Biochemist: The target is an SRPBCC family protein from Alcanivorax.

Target sequence: MAVIFVEQQFTQSADTVWQRIRDFSDLSWLPGVTGCSVEGEGVGAVRTVSTADGGQVVEALTSLNDQSLSFGYRILKAPGVREETHYQAYVEVKPADSGCTVTWQASFNGGNAPQDKIEKARLGAEQMYRICLANLARLLD

Starting minibinder: SNARELLEAIAVYGRLYGFDLGENEEAAKRLIKLIEKAEKGEISEEIKKLLKELKEILKKIEKNKKDKKKVKEYEEKFEKVIEELIKELEQ

Predicted complex (target, then binder):
Amino acid sequence: MAVIFVEQQFTQSADTVWQRIRDFSDLSWLPGVTGCSVEGEGVGAVRTVSTADGGQVVEALTSLNDQSLSFGYRILKAPGVREETHYQAYVEVKPADSGCTVTWQASFNGGNAPQDKIEKARLGAEQMYRICLANLARLLD
Amino acid sequence: SNARELLEAIAVYGRLYGFDLGENEEAAKRLIKLIEKAEKGEISEEIKKLLKELKEILKKIEKNKKDKKKVKEYEEKFEKVIEELIKELEQ
Repeated sequence: MAVIFVEQQFTQSADTVWQRIRDFSDLSWLPGVTGCSVEGEGVGAVRTVSTADGGQVVEALTSLNDQSLSFGYRILKAPGVREETHYQAYVEVKPADSGCTVTWQASFNGGNAPQDKIEKARLGAEQMYRICLANLARLLD
Repeated sequence: SNARELLEAIAVYGRLYGFDLGENEEAAKRLIKLIEKAEKGEISEEIKKLLKELKEILKKIEKNKKDKKKVKEYEEKFEKVIEELIKELEQ
């Protein structure tokens, strides 16, 4: 089981950040998204995300909590993701004395892949989340 | 999508796939097309230089797919150029 954990501090309030990211159908805060369609509402909704590289990612919402300012999702289909991968993610906005902190954590099963390939995939996802959170901060500024 | 968004997408997908480009031909081809889109926008001369480097490395990886030592060398160079691109975007 590979684990990713990224966090970033924001000068904006937790509510400001949460309102920007809570909409499962609005991925305009992620770099390189060219389209998004959603089937269903709330937990169990499935979004199909088109990316600028011509790829596609399909994700299901697994939790959404406006009191804890958090949501979870799992990847159903993406390049390099198989059924046994079980890629799951969880995003949380934590209020702070000045602004807030956003955490983005995920896990996946590397299966029988070599450990060095699994670690590189984990680091790649970690760096992707850092880029995405930096972009979010720029958009809110 | 403006030039900034294309450059950020190149950085994101370069980080995501850059370590395994020799085994992911589709990602390499998609990255080349994304880079070519970004080259048409208003970008600094430093960024143009970095994009040209990335594209050349991707083409060399494609041409040398059967030579694992060369591919690994080019993947490492690709990752370093992606780091430079990210630093330029933070300015």

Structural biologist: All the structures and outcomes here are computed predictions, not experimental measurements.

Biochemist: In the first trial, does E5L hurt the binder's binding?

Structural biologist: Yes, it is predicted to. E5, in the binder's first helix, only grazes target G32. With leucine there, the binder cannot be placed reliably, and that faint contact hardly explains why.

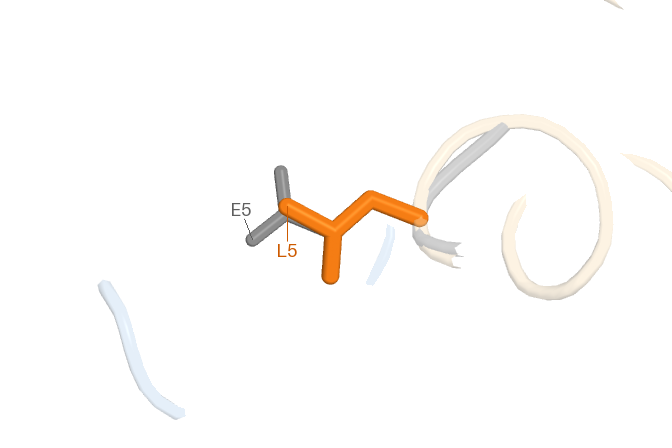
E5L laid onto the earlier pose, with the old side chain gray and the new one orange; no target residue is near enough to appear in blue. Throughout, dashed lines are the polar contacts of just the one model drawn; the text follows the consensus of the predictions, so the two can differ.

Biochemist: I only have budget for variants that improve binding. Does R30Y qualify?

Structural biologist: It doesn't; predicted binding goes down. R30, in the second helix, rests against target D53, and the tyrosine variant has no dependable pose. Losing a positive charge beside that aspartate may be the cost.

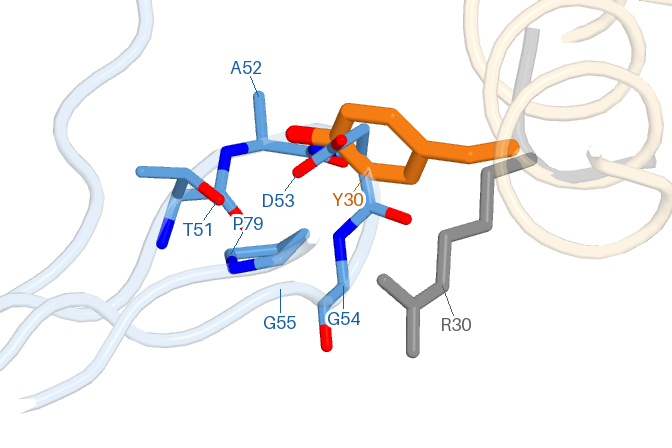
R30Y laid onto the earlier pose, near target D53 and P79.

Biochemist: Do E8I and R30K together reduce the binder's hold?

Structural biologist: Yes, the modelled hold is reduced. E8, in the first helix, lies against target P31 and forms a salt bridge with target R138. Isoleucine removes that charge, while lysine keeps the one at position 30. The new pose is uncertain, and neither change can be blamed alone.

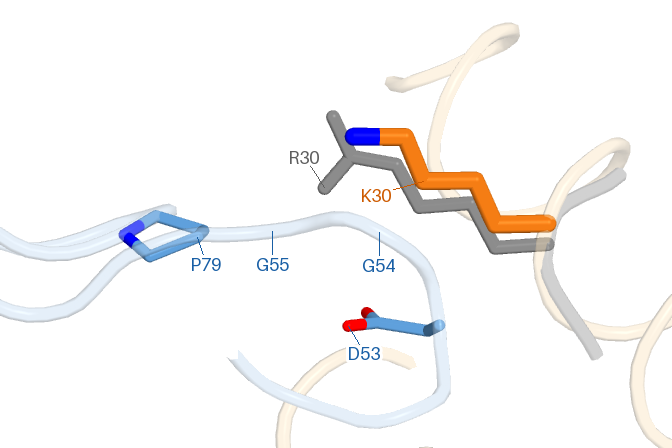
R30K with target D53, G54, G55 and P79.

Biochemist: Does E8P with F19Y hurt binding?

Structural biologist: No, predicted binding is essentially unchanged. Proline gives up E8's salt bridge, and tyrosine adds a hydroxyl to a loop residue that leans on target K120 and A121. With no trustworthy pose, I can't explain the tie, and the template stays.

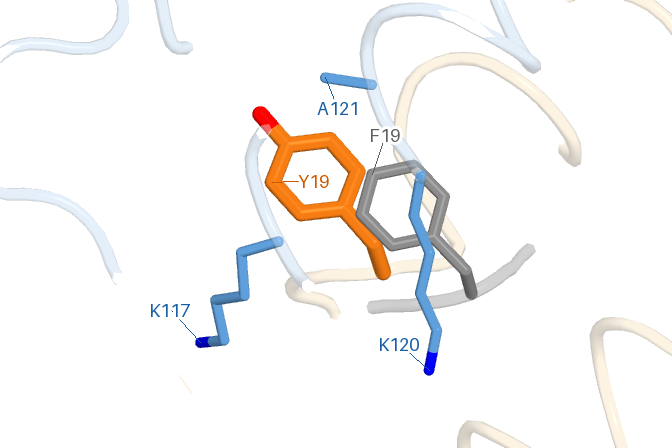
F19Y with target K117, K120 and A121.

Biochemist: Does F19P qualify for my budget?

Structural biologist: It doesn't; computed binding falls, and the placement is unreliable. Proline removes the aromatic ring that covers target K120 and A121 and restricts the loop's backbone. Either effect could matter.

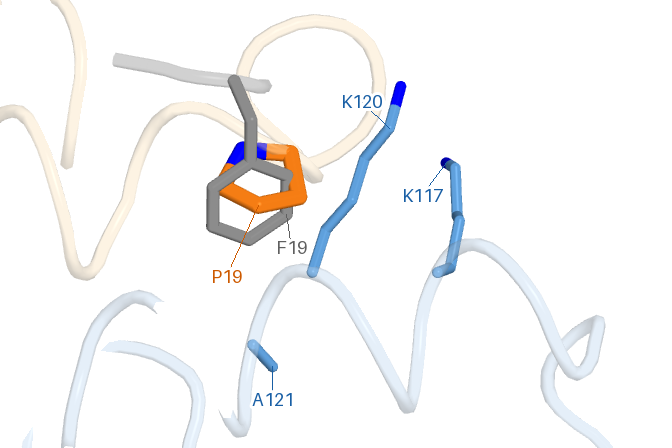
F19P with target K117, K120 and A121.

Biochemist: Does R4Y with L34F loosen the hold?

Structural biologist: Yes, in the prediction. Tyrosine removes a positive charge in the first helix near target R138, which sounds helpful, while phenylalanine enlarges a second-helix residue resting on target A52. Crowding is possible, but no clear pose emerges to separate their effects.

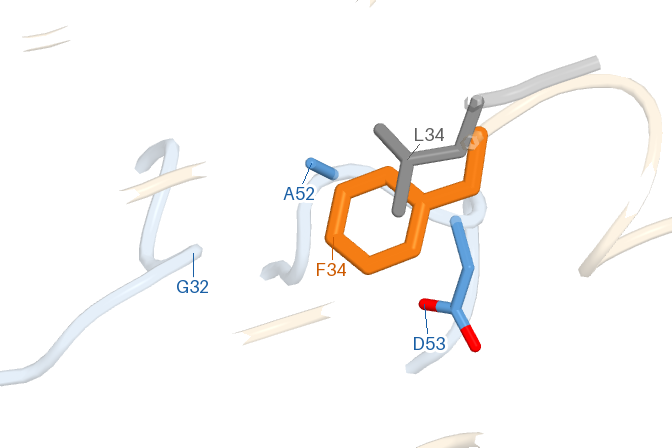
L34F with target G32, A52 and D53.

Biochemist: Does R15I hurt binding?

Structural biologist: No, modelled binding is about the same. R15, in the first helix, lies against target Q127. Isoleucine touches both Q127 and G124 on the target, and binder I86 gains contact with target I131. The extra packing brings no clear benefit, so the change is dropped.

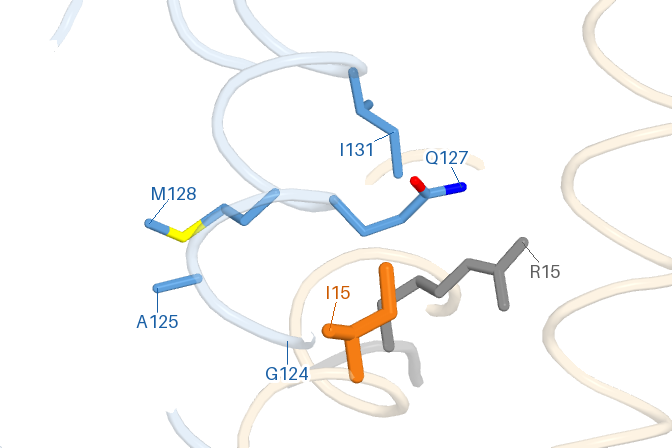
R15I with target G124, Q127 and I131.

Biochemist: Is R30K with L34F worth the budget?

Structural biologist: No, predicted binding goes down, with no convincing pose. The original residues sit against target D53 and A52, respectively. Each change has now appeared in two weaker pairs but never alone, so both are only suspects.

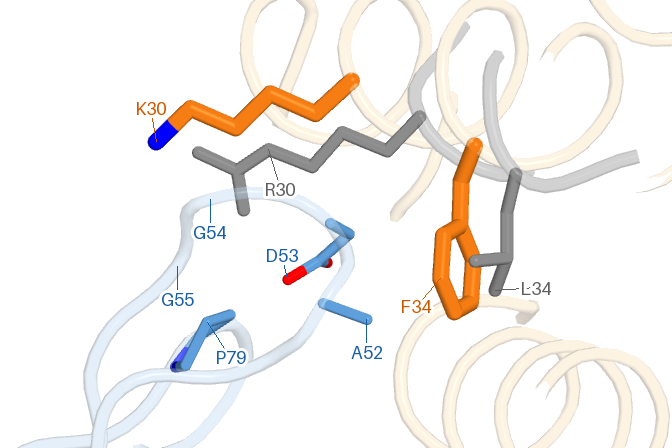
R30K and L34F with target A52, D53 and P79.

Biochemist: Does D20E reduce the hold?

Structural biologist: Yes, the computed hold weakens. D20, in the loop after the first helix, forms a salt bridge with target K117. Glutamate keeps the charge but leaves the pose in doubt, so perhaps its extra length fits poorly.

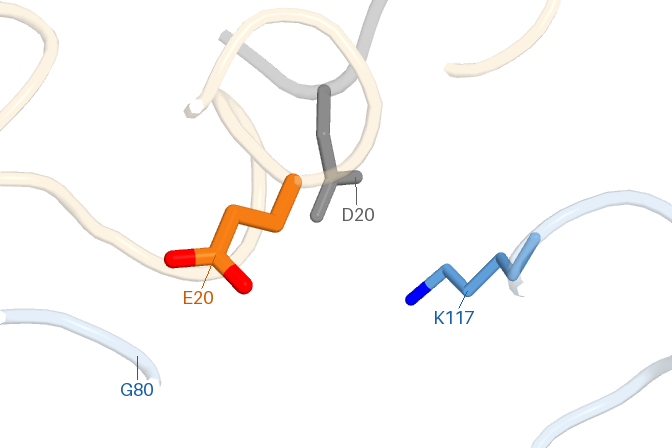
D20E with target G80 and K117.

Biochemist: Does E8L hurt binding?

Structural biologist: No, it is predicted to help greatly, and this becomes the template. Leucine gives up the salt bridge to target R138, keeps contact with target P31 and reaches target I131. That nonpolar patch seems to suit it better than a carboxylate. Isoleucine and proline brought no gain here, possibly because they suit helices less well, though both came with other changes.

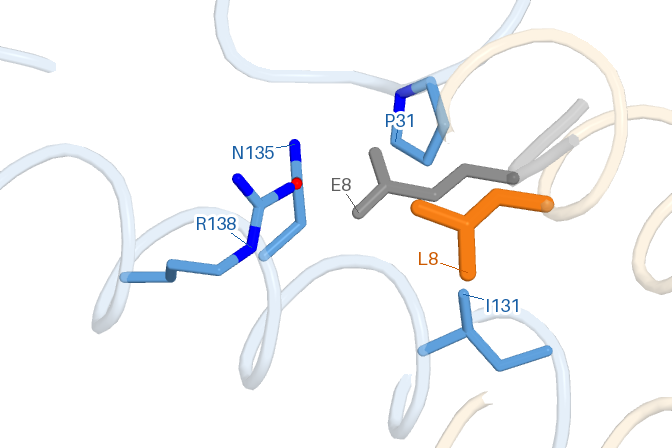
E8L with target P31, I131, N135 and R138.

Biochemist: Does K65I with E76D earn a place in the budget?

Structural biologist: It does; predicted binding goes up, and both join the template. Loop position 65 has no lasting target contact before or after. In the fourth helix, E76 only brushes target K120, whereas D76 forms a salt bridge with it, although binder K72 now brings a like charge nearby. The bridge may explain the gain, but neither change is tested alone.

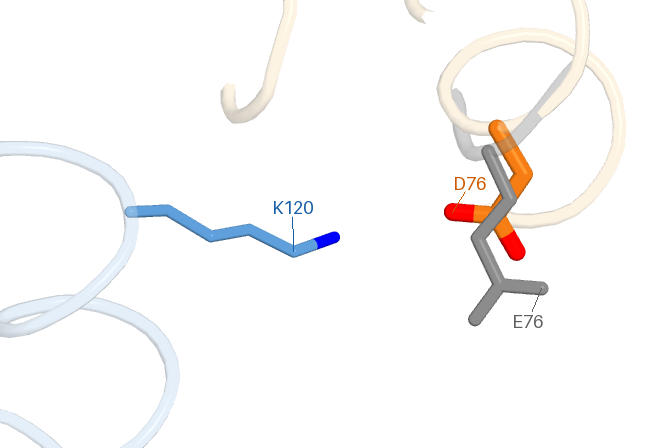
E76D with target K120.

Biochemist: Does R15S weaken the hold?

Structural biologist: No, the modelled hold becomes firmer, so serine is carried forward. Like arginine in this template, it lies against target G124 and Q127, but it adds a hydrogen bond to Q127. A small polar group may suit this spot, since isoleucine offered only packing and made no difference earlier.

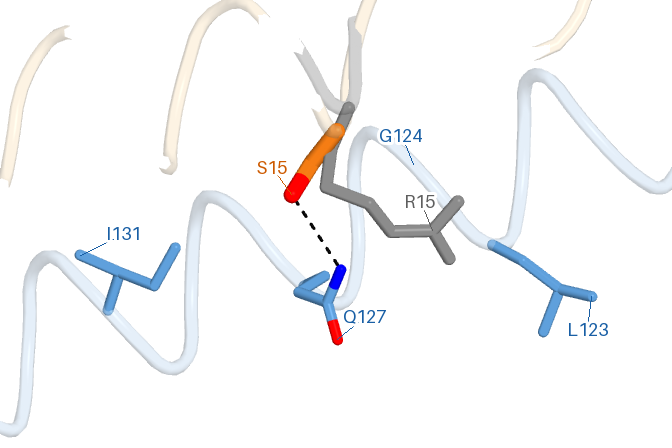
R15S with target G124 and Q127.

Biochemist: Does K37M hurt binding?

Structural biologist: No, predicted binding barely moves, and the template stands. K37, in the second helix, has no persistent target contact, and methionine just skims target A52. Binder K33 and L34 gain contact with target D53, while a hydrogen bond to the target's G32 backbone passes from binder Y13 to E5. These shifts may cancel out.

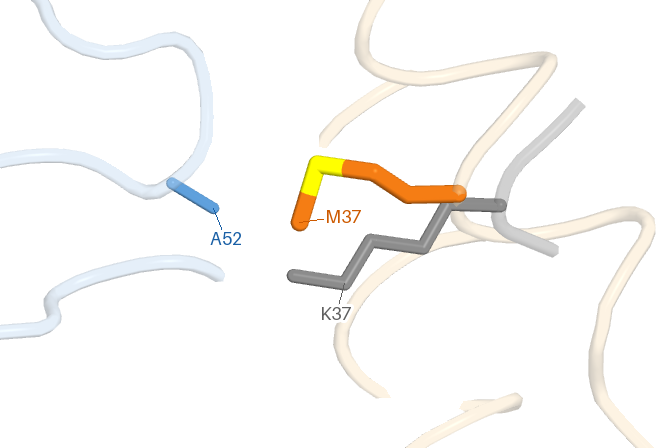
K37M with target A52.

Biochemist: Does K72M with E79L qualify as an improvement?

Structural biologist: It doesn't; computed binding is flat, so neither is kept. In the fourth helix, methionine removes a like charge near target K120 and grazes target D116, but leucine loses E79's salt bridge to K120 and makes no stable contact. Relief and loss may balance. Binder F19 also gains a backbone hydrogen bond to target K117, and binder L34 meets target D53.

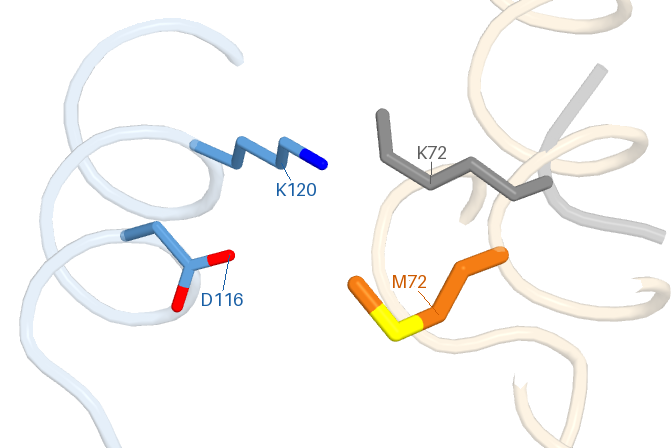
K72M with target D116 and K120.

Biochemist: Do E5N and V12A reduce the hold?

Structural biologist: No, the predicted hold is firmer, and both enter the template. E5 only brushes target P31, G32 and N135, whereas asparagine rests on P31 and hydrogen-bonds to the G32 backbone. Alanine keeps valine's contacts with target M128 and I131. Binder L8 gains packing against target I131, binder A9 meets target P31, and binder Y13 switches its hydrogen bond from the G32 backbone to P31's. The first helix may sit more snugly, but I can't divide the credit.

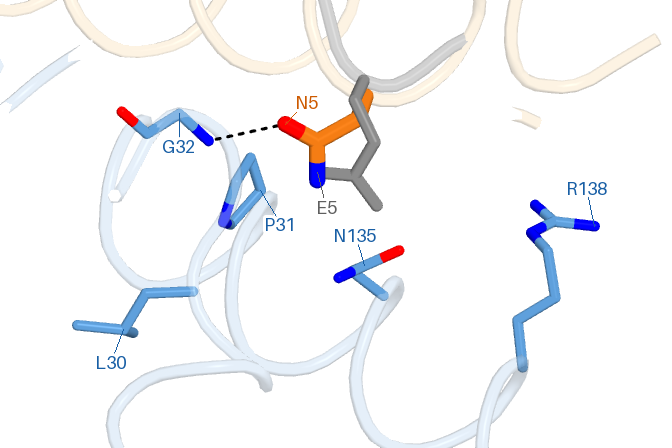
E5N with target P31, G32 and N135.

Biochemist: Does D20N hurt binding?

Structural biologist: No, modelled binding is essentially unchanged, and D20 stays. Asparagine replaces the packing and salt bridge at target K117 with a hydrogen bond. Given the glutamate result on the starting design, length may matter more than charge here.

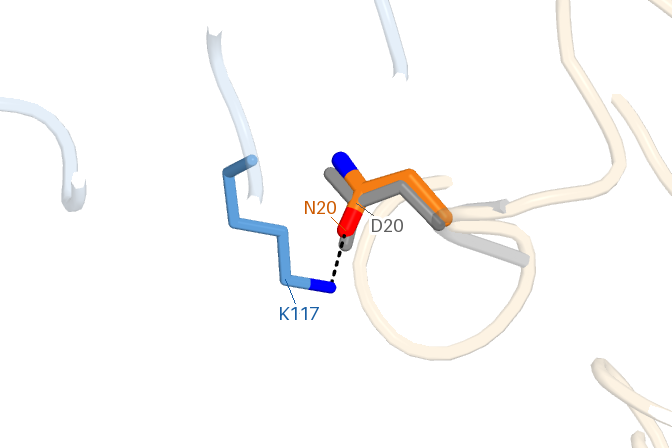
D20N with target K117.

Biochemist: Which design is best overall?

Structural biologist: The one carrying E5N, E8L, V12A, R15S, K65I and E76D. It is predicted to bind far better than the start, with a confidently modelled interface.

Final sequence: SNARNLLLAIAAYGSLYGFDLGENEEAAKRLIKLIEKAEKGEISEEIKKLLKELKEILKKIEKNIKDKKKVKEYEDKFEKVIEELIKELEQ

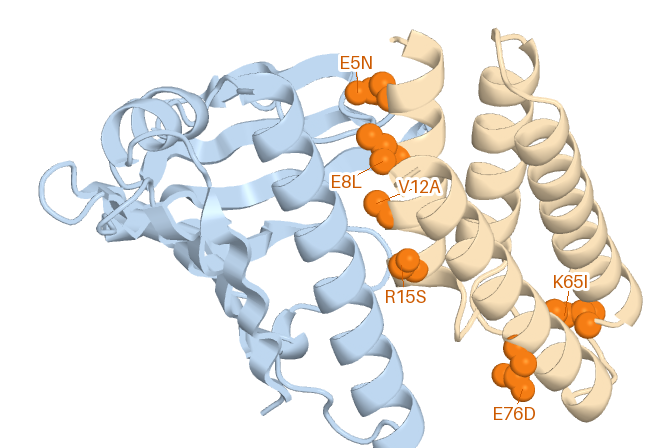
The final complex, with the target pale blue, the binder pale orange and the changed side chains as orange spheres.

Biochemist: So what does this target want from a binder?

Structural biologist: The predictions favor a first helix with nonpolar side chains against target P31, M128 and I131. Leucine at binder position 8 gives the largest gain, and A12 and L16 share that surface. Around it, they favor compact polar residues: N5, introduced together with A12, bonds to the target's G32 backbone, and S15 sits against target Q127.

The best model also keeps aromatic side chains: binder Y13 at target P31, T51 and D53, Y17 at target P79, and F19 along target K117, K120 and A121. Binder L34 rests on target A52 and D53. Opposite charges pair binder R30 with target D53 and binder E79 with target K120, while D76's bridge does not persist in the final model. Facing target K117, position 20 suits a short polar residue, aspartate or asparagine.

The predictions argue against leucine at binder position 5, proline at 19, glutamate at 20 and tyrosine at 30. Lysine at 30 and phenylalanine at 34 also warrant caution, though they appear only in paired changes.